Tuning a nanobody against a Flavobacterium thioredoxin domain-containing protein

The target was a thioredoxin domain-containing protein from Flavobacterium: MIKLIWLFLLFFNSALFSQEHLRVNRQAPKINITDWIANIPADKNLENKYIVLEFWATWCKVCLESLIHLNNIQEKFNLKNLYFISITDEKVHDVKRILKKVNFKSIVVSDQKKLTQIAFGNKSGNMQLPITILIDNNGVLKWVGVPSLLTEQIIQDLVANKLAPYSMYDKHN

The starting binder was this nanobody: QVQLVESGGGLVQAGGSLRLSCAASGFLQDSAIPYWYRQAPGKEREWVAAIYKFLGFTEYADSVKGRFTISRDNAKNTVYLQMNSLKPEDTAVYYCYVRGPREYWGQGTQVTVSA

Modelled complex:
Amino acid sequence: MIKLIWLFLLFFNSALFSQEHLRVNRQAPKINITDWIANIPADKNLENKYIVLEFWATWCKVCLESLIHLNNIQEKFNLKNLYFISITDEKVHDVKRILKKVNFKSIVVSDQKKLTQIAFGNKSGNMQLPITILIDNNGVLKWVGVPSLLTEQIIQDLVANKLAPYSMYDKHN
Amino acid sequence: QVQLVESGGGLVQAGGSLRLSCAASGFLQDSAIPYWYRQAPGKEREWVAAIYKFLGFTEYADSVKGRFTISRDNAKNTVYLQMNSLKPEDTAVYYCYVRGPREYWGQGTQVTVSA
Repeated sequence: MIKLIWLFLLFFNSALFSQEHLRVNRQAPKINITDWIANIPADKNLENKYIVLEFWATWCKVCLESLIHLNNIQEKFNLKNLYFISITDEKVHDVKRILKKVNFKSIVVSDQKKLTQIAFGNKSGNMQLPITILIDNNGVLKWVGVPSLLTEQIIQDLVANKLAPYSMYDKHN
Repeated sequence: QVQLVESGGGLVQAGGSLRLSCAASGFLQDSAIPYWYRQAPGKEREWVAAIYKFLGFTEYADSVKGRFTISRDNAKNTVYLQMNSLKPEDTAVYYCYVRGPREYWGQGTQVTVSA
């Protein structure tokens, strides 16, 4: 009786103190979108799509500098089931002002409720931008990195279901 | 933490000018985006101006273009709104807003433009 209660408390405490966030080769968190802002697809259903998810902000210099590279990669692909999505948590009008000066080829969206940022970020909802996430057509998270690590070959491997799981943040020991 | 304090509001006749200041009490990243918003009694808060220093441009609401100028002095950690040719419809509480990794709002300063 006492040993079983102690084992349950240990297991329960371990689950409560887990700080595991985003893990590759597991189901990705839900992508919540409050606003579709630019390059809006006719099909807004993200199920069964390959997704290149870029977290960005208007105040993120590196994010904006990375757009030429990201756009060049995207131009190499013309697949109906491959979505390039750039997501922020900012107000629609603030994003649209940036879009007057900055060219996104990707689908531009916002989640002003920050549910997506919290689900994909750390437990406090903070996220060091930019972050690029690749999700396969079964909703499995395959790749976490930054735009400078993304290549055409990585996207080719994703859509061929050959991409090995990778995260630039998988060094915890 | 960063706190924003607006000043420079007051009562002015139509056609007059005011300069609002927003002093920050803490570190703001150079890439952080300062805004001015305003709220007239019984109306929704509306955007007035923004300065995108990294991108080298400013933007204004159509209702204030050519009359208002936003600027930033990084050495003084202060954001300004120069308001010229003021109209009674400019009467509002003016708020400083700064967006970076975190969001900061000031408490606001009243601007009243008499006919």

The site combined a target loop bearing Thr58 and Trp59, a hydrophobic patch of Leu64, Ile98 and Val102, and many charged residues. The binder's CDR1 and CDR3 met at target Trp59, CDR2 covered the hydrophobic patch, and salt bridges reached target Asp89, Lys100 and Lys114. Numbering is sequential along each chain, with no antibody scheme applied. All structures and outcomes here were computed by a prediction model, and real binding may differ.

Round 1 combined Y35S and F54H, and predicted affinity was higher. In CDR2, Phe54 had rested against target Lys61 and Leu64, whereas the smaller, polar His54 hydrogen-bonded to the backbone of target Thr58. In CDR1, Ser35 gave up the tyrosine's contact with target Asp94. Binder Ile33 and Leu55 gained packing, though Glu103 lost its salt bridge. The new hydrogen bond may have outweighed the losses, but neither substitution was tried alone. This became the parent sequence.

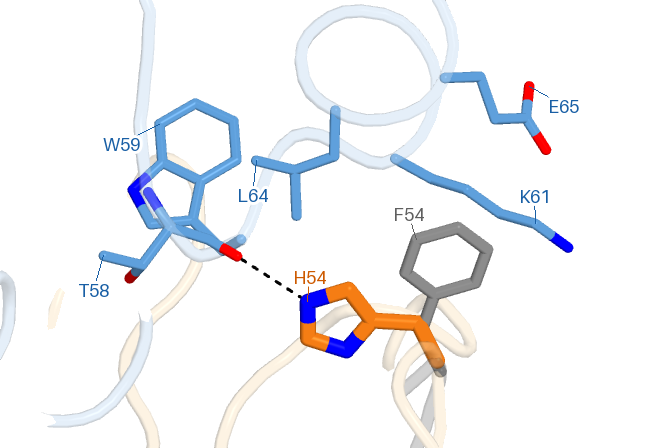
F54H, with the old side chain gray, the new one orange, and target Thr58, Trp59, Lys61, Leu64 and Glu65 blue. Each close-up shows one of several predicted models, with close polar atoms joined by dashes; some don't hold up in repeat predictions, and the text doesn't count them.

Round 2 tried S31N, Y52F, F57S and E59G, for a large predicted loss. The model could not place the binder reliably. In the parent sequence, Phe57 lay against target Lys101 and Glu59 paired with target Lys100, so stripping both a ring and a charge from CDR2 was a plausible cause.

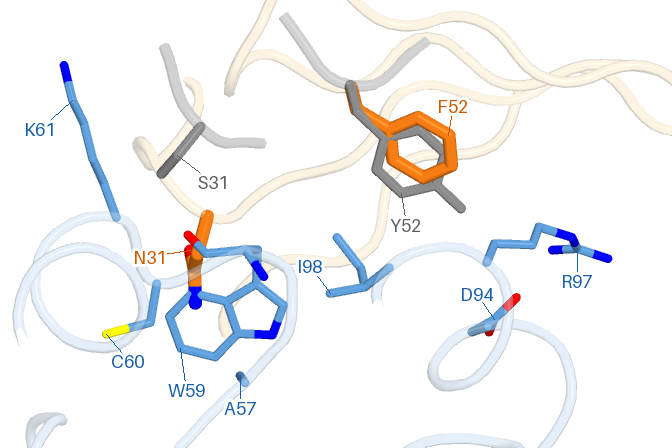
Y52F and S31N overlaid on the parent pose, near target Trp59, Asp94, Arg97 and Ile98.

Round 3 made R99K in CDR3, and predicted affinity was essentially unchanged. Lysine kept the contact with target Trp59 and added one with Glu90, but lost arginine's salt bridge to target Asp89. Either positive side chain sat near the like charge of target Lys114. The trade apparently evened out, and it was not kept.

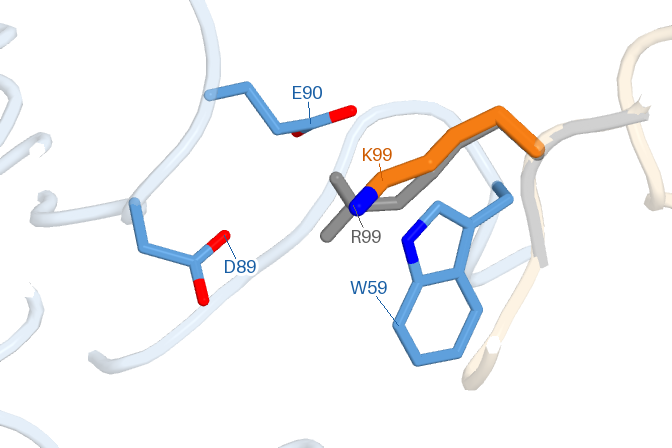
R99K beside target Trp59, Asp89 and Glu90.

With S31E, Y52W, E59Y and P101W, round 4 was far less likely to bind, by the model. No dependable complex emerged. Every substitution enlarged an interface residue, and E59Y removed the charge that paired with target Lys100, so crowding or the missing salt bridge could have been responsible.

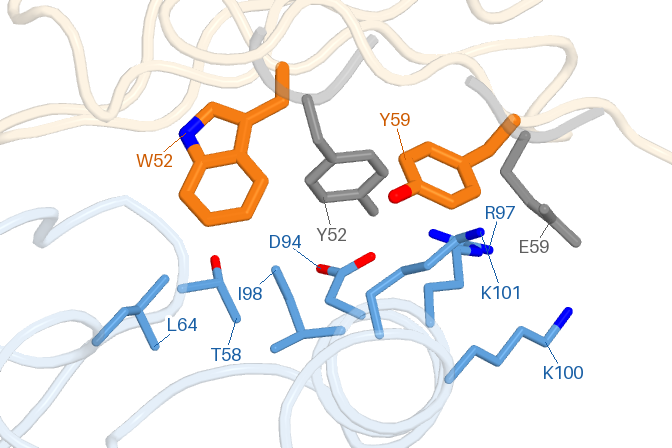
Y52W and E59Y on the parent pose, with target Asp94, Arg97, Ile98 and Lys100.

Round 5 paired I33N with P101W, and predicted affinity was lower. In CDR1, Asn33 replaced packing on target Thr58 with a hydrogen bond. In CDR3, Trp101 reached beyond target Trp59, the proline's partner, to Met127, Gln128 and Leu129. However, binder His54 lost its backbone hydrogen bond and Arg99 came off target Trp59. Those losses may have cost more than the added contacts returned.

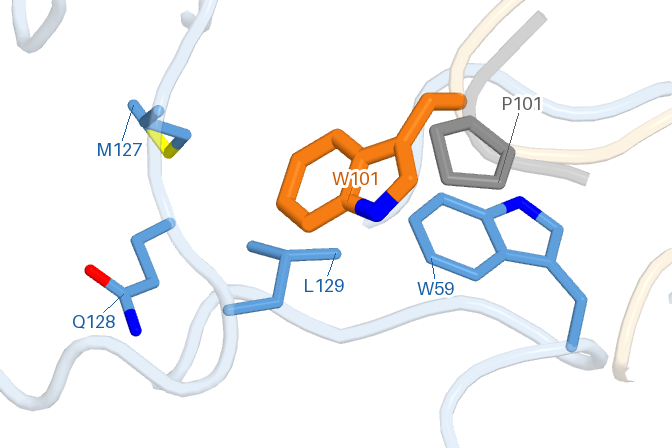
P101W with target Trp59, Met127, Gln128 and Leu129.

Round 6 put F57L together with P101W and came out about level in the prediction. Trp101 again spread out, touching target Trp59, Gln128 and Leu129, but Leu57 only grazed the target helix where phenylalanine had leaned on Lys101. A gain in CDR3 might have cancelled a loss in CDR2. The parent sequence stayed as it was.

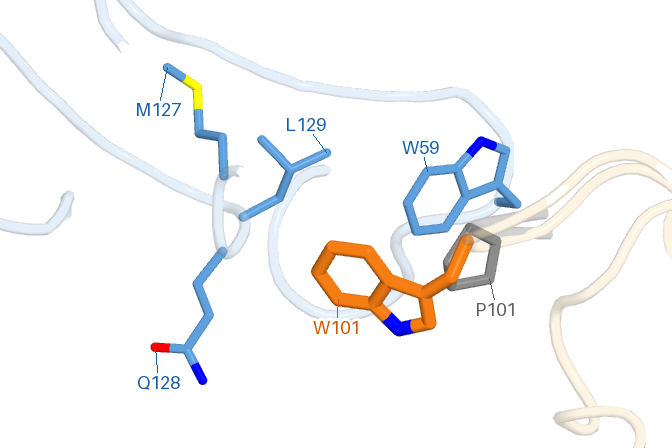
P101W facing target Trp59 and the loop from Met127 to Leu129.

Round 7 introduced S31I, L55T, E59D and P101T, and predicted affinity fell sharply. The binder's position was uncertain, leaving only the old contacts as clues. Leu55 had nestled among target Leu64, Ile98 and Val102, probably a poor setting for a small polar threonine. Ile31 also lacked a hydroxyl to hydrogen-bond to the backbone of target Trp59, as serine had.

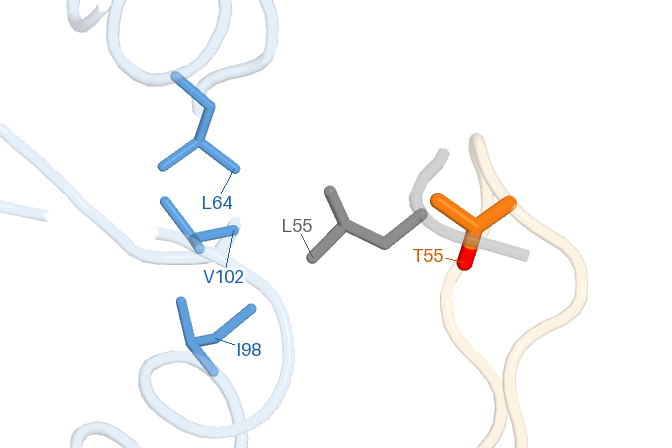
L55T superimposed on the parent pose, among target Leu64, Ile98 and Val102.

Round 8 tested F57I alone, giving a predicted loss. Ile57 still touched target Lys101, while binder Ile33 slipped off target Thr58. A flat ring may cover the lysine's hydrocarbon stem better than a branched side chain, though the contacts changed too little to establish that.

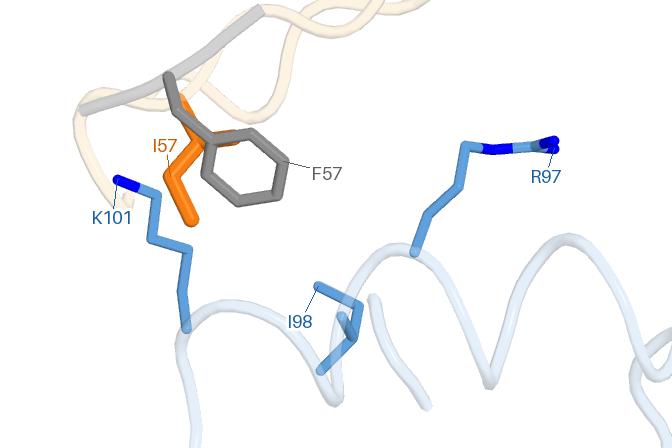
F57I next to target Arg97, Ile98 and Lys101.

In round 9, Y52F, L55R, R99E and G100K left the design much less likely to bind, by the model. No trustworthy pose was found, but the chemistry suggested reasons. Arg55 brought a charge to the hydrophobic patch, and Glu99 put an acid where arginine had paired with target Asp89. G100K added bulk where the binder's backbone had hydrogen-bonded to target Trp59.

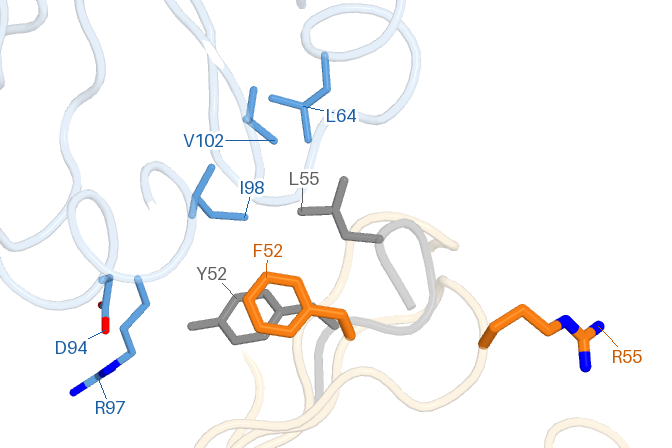
Y52F and L55R on the parent pose, with target Leu64, Arg97, Ile98 and Val102.

Round 10 made Q29F, A32K, Y52T and G100Y, and predicted affinity was far lower. The model did not settle on a complex. Binder Gln29 and Ala32 had only brushed target Trp59, so the likelier costs were losing the Tyr52 ring from target Ile98 and placing a large ring at binder Gly100.

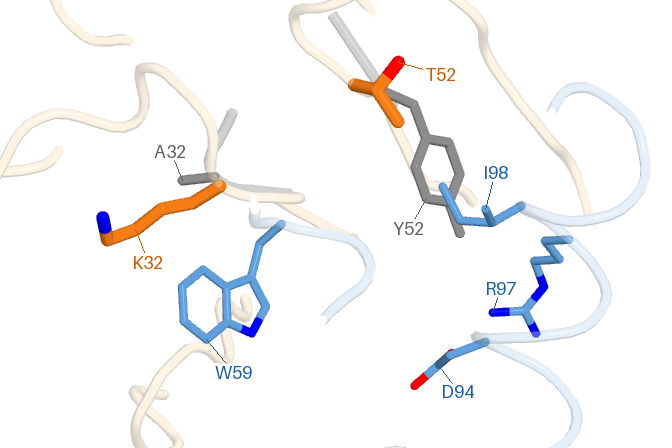
Y52T and A32K overlaid on the parent pose, by target Trp59, Asp94, Arg97 and Ile98.

Round 11 coupled Y52T with R99Y, and a large predicted loss followed. Again the placement was unreliable. Threonine was probably too short to cover target Ile98, and a neutral tyrosine at binder position 99 could not keep the salt bridge to target Asp89. Their shares of the damage could not be separated.

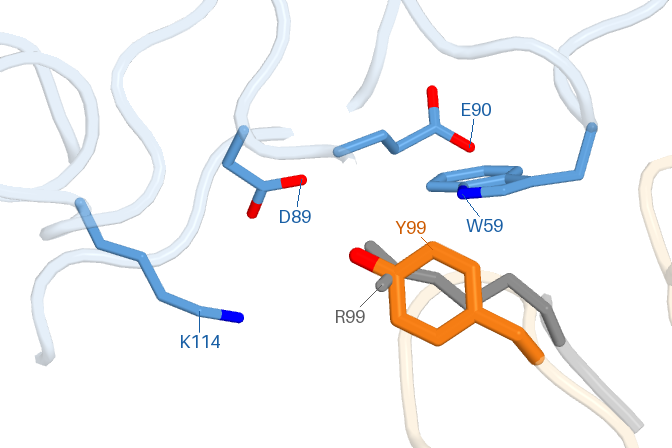
R99Y on the parent pose, near target Trp59, Asp89, Glu90 and Lys114.

Round 12 tried S31Y and F57W, which lowered predicted affinity. Trp57 extended over target Ile98, Lys101 and Val102, but binder Leu55 lost its hold on Ile98, and binder Glu59 switched from target Lys100 to Lys101. Tyr31 hardly reached target Trp59 and forfeited serine's hydrogen bond. The larger rings seemed to gain surface at the expense of existing contacts.

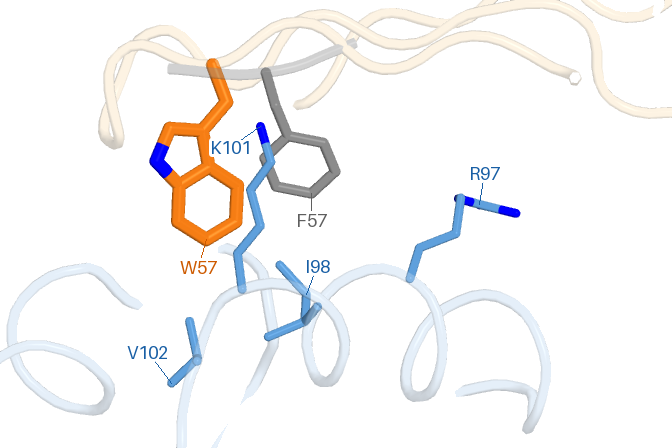
F57W with target Arg97, Ile98, Lys101 and Val102.

Round 13 combined S35Y, R99K, P101W and R102S for a predicted gain. The restored Tyr35 lay against target Asp94, and Lys99 this time held the salt bridge to target Asp89 while touching Glu90. Trp101 spanned target Trp59, Asn126, Met127 and Leu129, a reach proline lacked. Binder position 102 had no lasting contact before or after.

Elsewhere, binder Tyr97 met target Lys91 and binder Glu103 regained target Lys114, although Ser31 lost its hydrogen bond. Since R99K and P101W had appeared earlier without a net benefit, the combination probably mattered. All four substitutions entered the parent sequence.

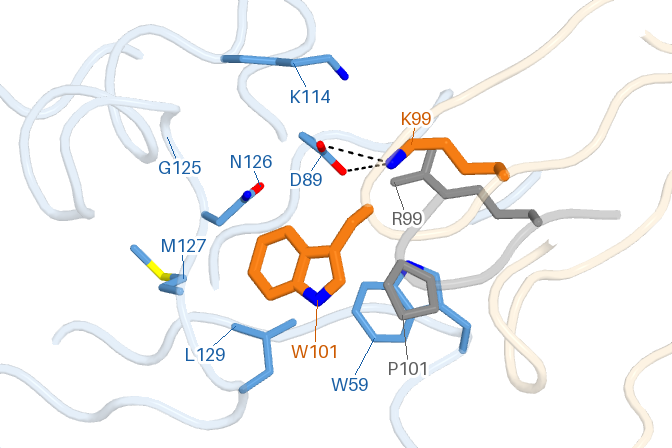
R99K and P101W with target Trp59, Asp89, Lys114, Asn126, Met127 and Leu129.

Round 14 made Y52F and Y97R, and the design was far less likely to bind, by the model. Phe52 still lay against target Arg97 and Ile98 but had no hydroxyl to hydrogen-bond to that arginine. The binder's new Arg97 formed a salt bridge with target Asp94, yet brought its charge close to target Lys91, where tyrosine had packed. Framework Tyr37 lost its hydrogen bond to target Asp94, and binder Glu103 its salt bridge. Either substitution could have upset this polar network.

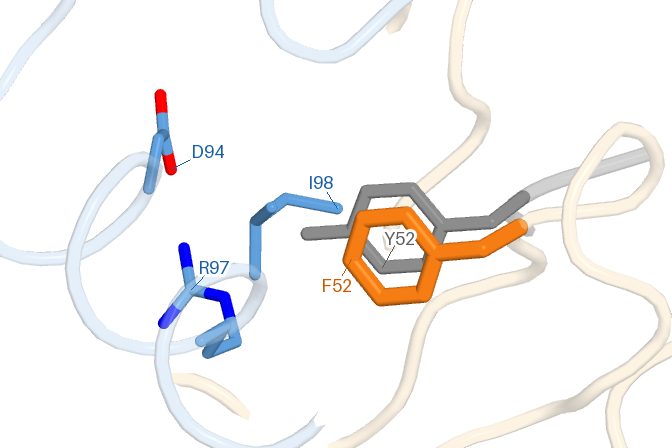
Y52F beside target Asp94, Arg97 and Ile98.

Round 15 tested I33N alone, and predicted affinity was higher. Asn33 stayed against target Trp59 and added a hydrogen bond to target Thr58, which isoleucine's side chain could not make. Binder Tyr52 gained packing on Thr58 and a hydrogen bond to the backbone of target Asp94, and binder Gln29 met Trp59, while His54 let go of Thr58 and Trp59. Asn33 and Trp101 had fared worse together in round 5, so the benefit apparently depended on the surrounding sequence. This became the parent sequence.

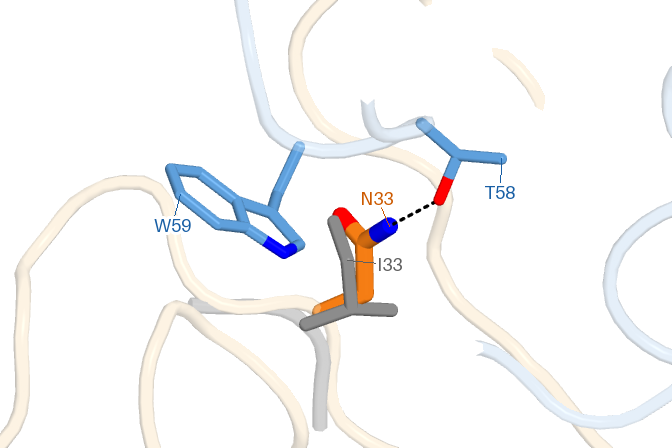
I33N with target Thr58 and Trp59.

Round 16 made N33Q, at a large predicted loss. Gln33 touched target Trp59 but missed the hydrogen bond to Thr58, and the recent gains at binder Gln29 and Tyr52 disappeared. His54 recovered its contacts, which did not compensate. One extra methylene probably carried the amide out of position.

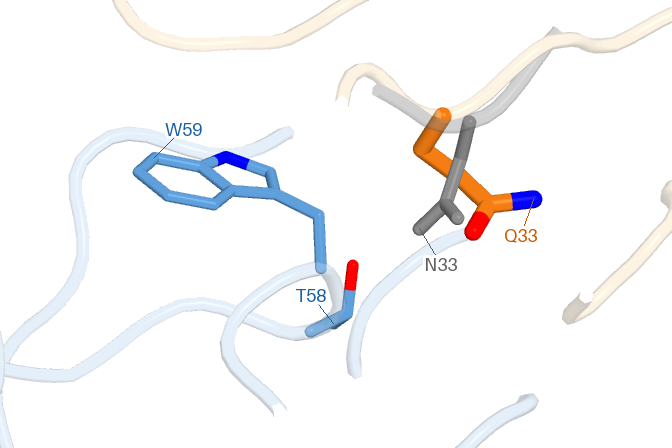
N33Q next to target Thr58 and Trp59.

Round 17 paired N33L with F57Y, and predicted affinity dropped. Leu33 packed against target Thr58 and Trp59 without the hydrogen bond. Tyr57 touched only target Lys101, whereas phenylalanine in this parent sequence also covered Ile98 and Lys100. Binder Tyr52 lost some packing too. Both substitutions may have contributed, and neither was kept.

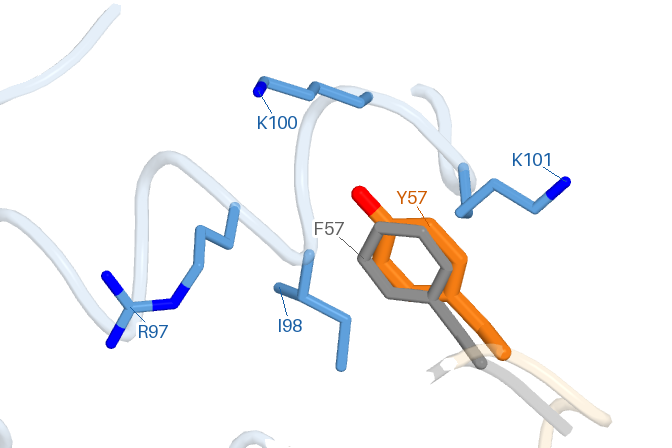
F57Y with target Arg97, Ile98, Lys100 and Lys101.

The best design came from round 15. It differed from the start by I33N, F54H, R99K, P101W and R102S, and had a confidently modelled interface and much higher predicted affinity.

Its sequence was: QVQLVESGGGLVQAGGSLRLSCAASGFLQDSANPYWYRQAPGKEREWVAAIYKHLGFTEYADSVKGRFTISRDNAKNTVYLQMNSLKPEDTAVYYCYVKGWSEYWGQGTQVTVSA

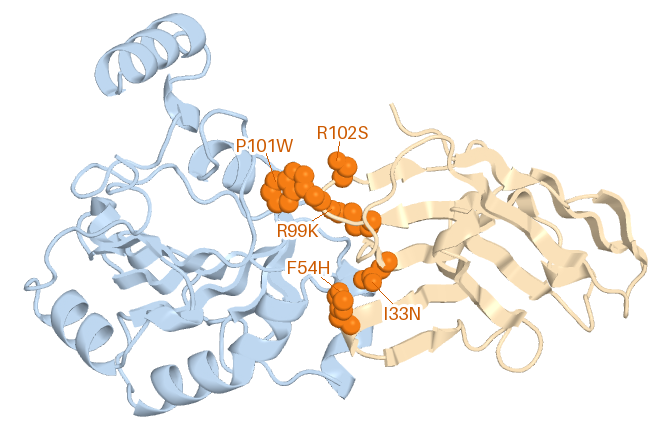
The whole final complex, with the target pale blue, the binder pale orange, and side chains that differ from the start as orange spheres.

Against this target, the predictions favored surrounding Trp59 with the binder's CDR1 and CDR3. That meant a short amide at position 33 to hydrogen-bond to target Thr58, glycine at 100 for a close backbone approach, and, in suitable company, tryptophan at 101 to reach the target loop from Asn126 to Leu129. Along the target helix, they favored binder Tyr52 with both ring and hydroxyl, Leu55 in the hydrophobic patch, and Phe57 against target Lys101, with binder Tyr35 and Tyr37 meeting target Asp94. The preferred charges were complementary: binder Lys99, Glu59 and Glu103 faced target Asp89, Lys100 and Lys114, respectively.

The clearest things to avoid were glutamine at binder position 33 and isoleucine at 57, each a predicted loss on its own. Every variant that replaced binder Tyr52, Leu55, Glu59 or Gly100 fared far worse, as did the one placing arginine beside target Lys91, although these always came with other substitutions. Overall, the model favored side chains of the right length and polarity that preserved their neighbours' key contacts, and added bulk was no guarantee of a gain.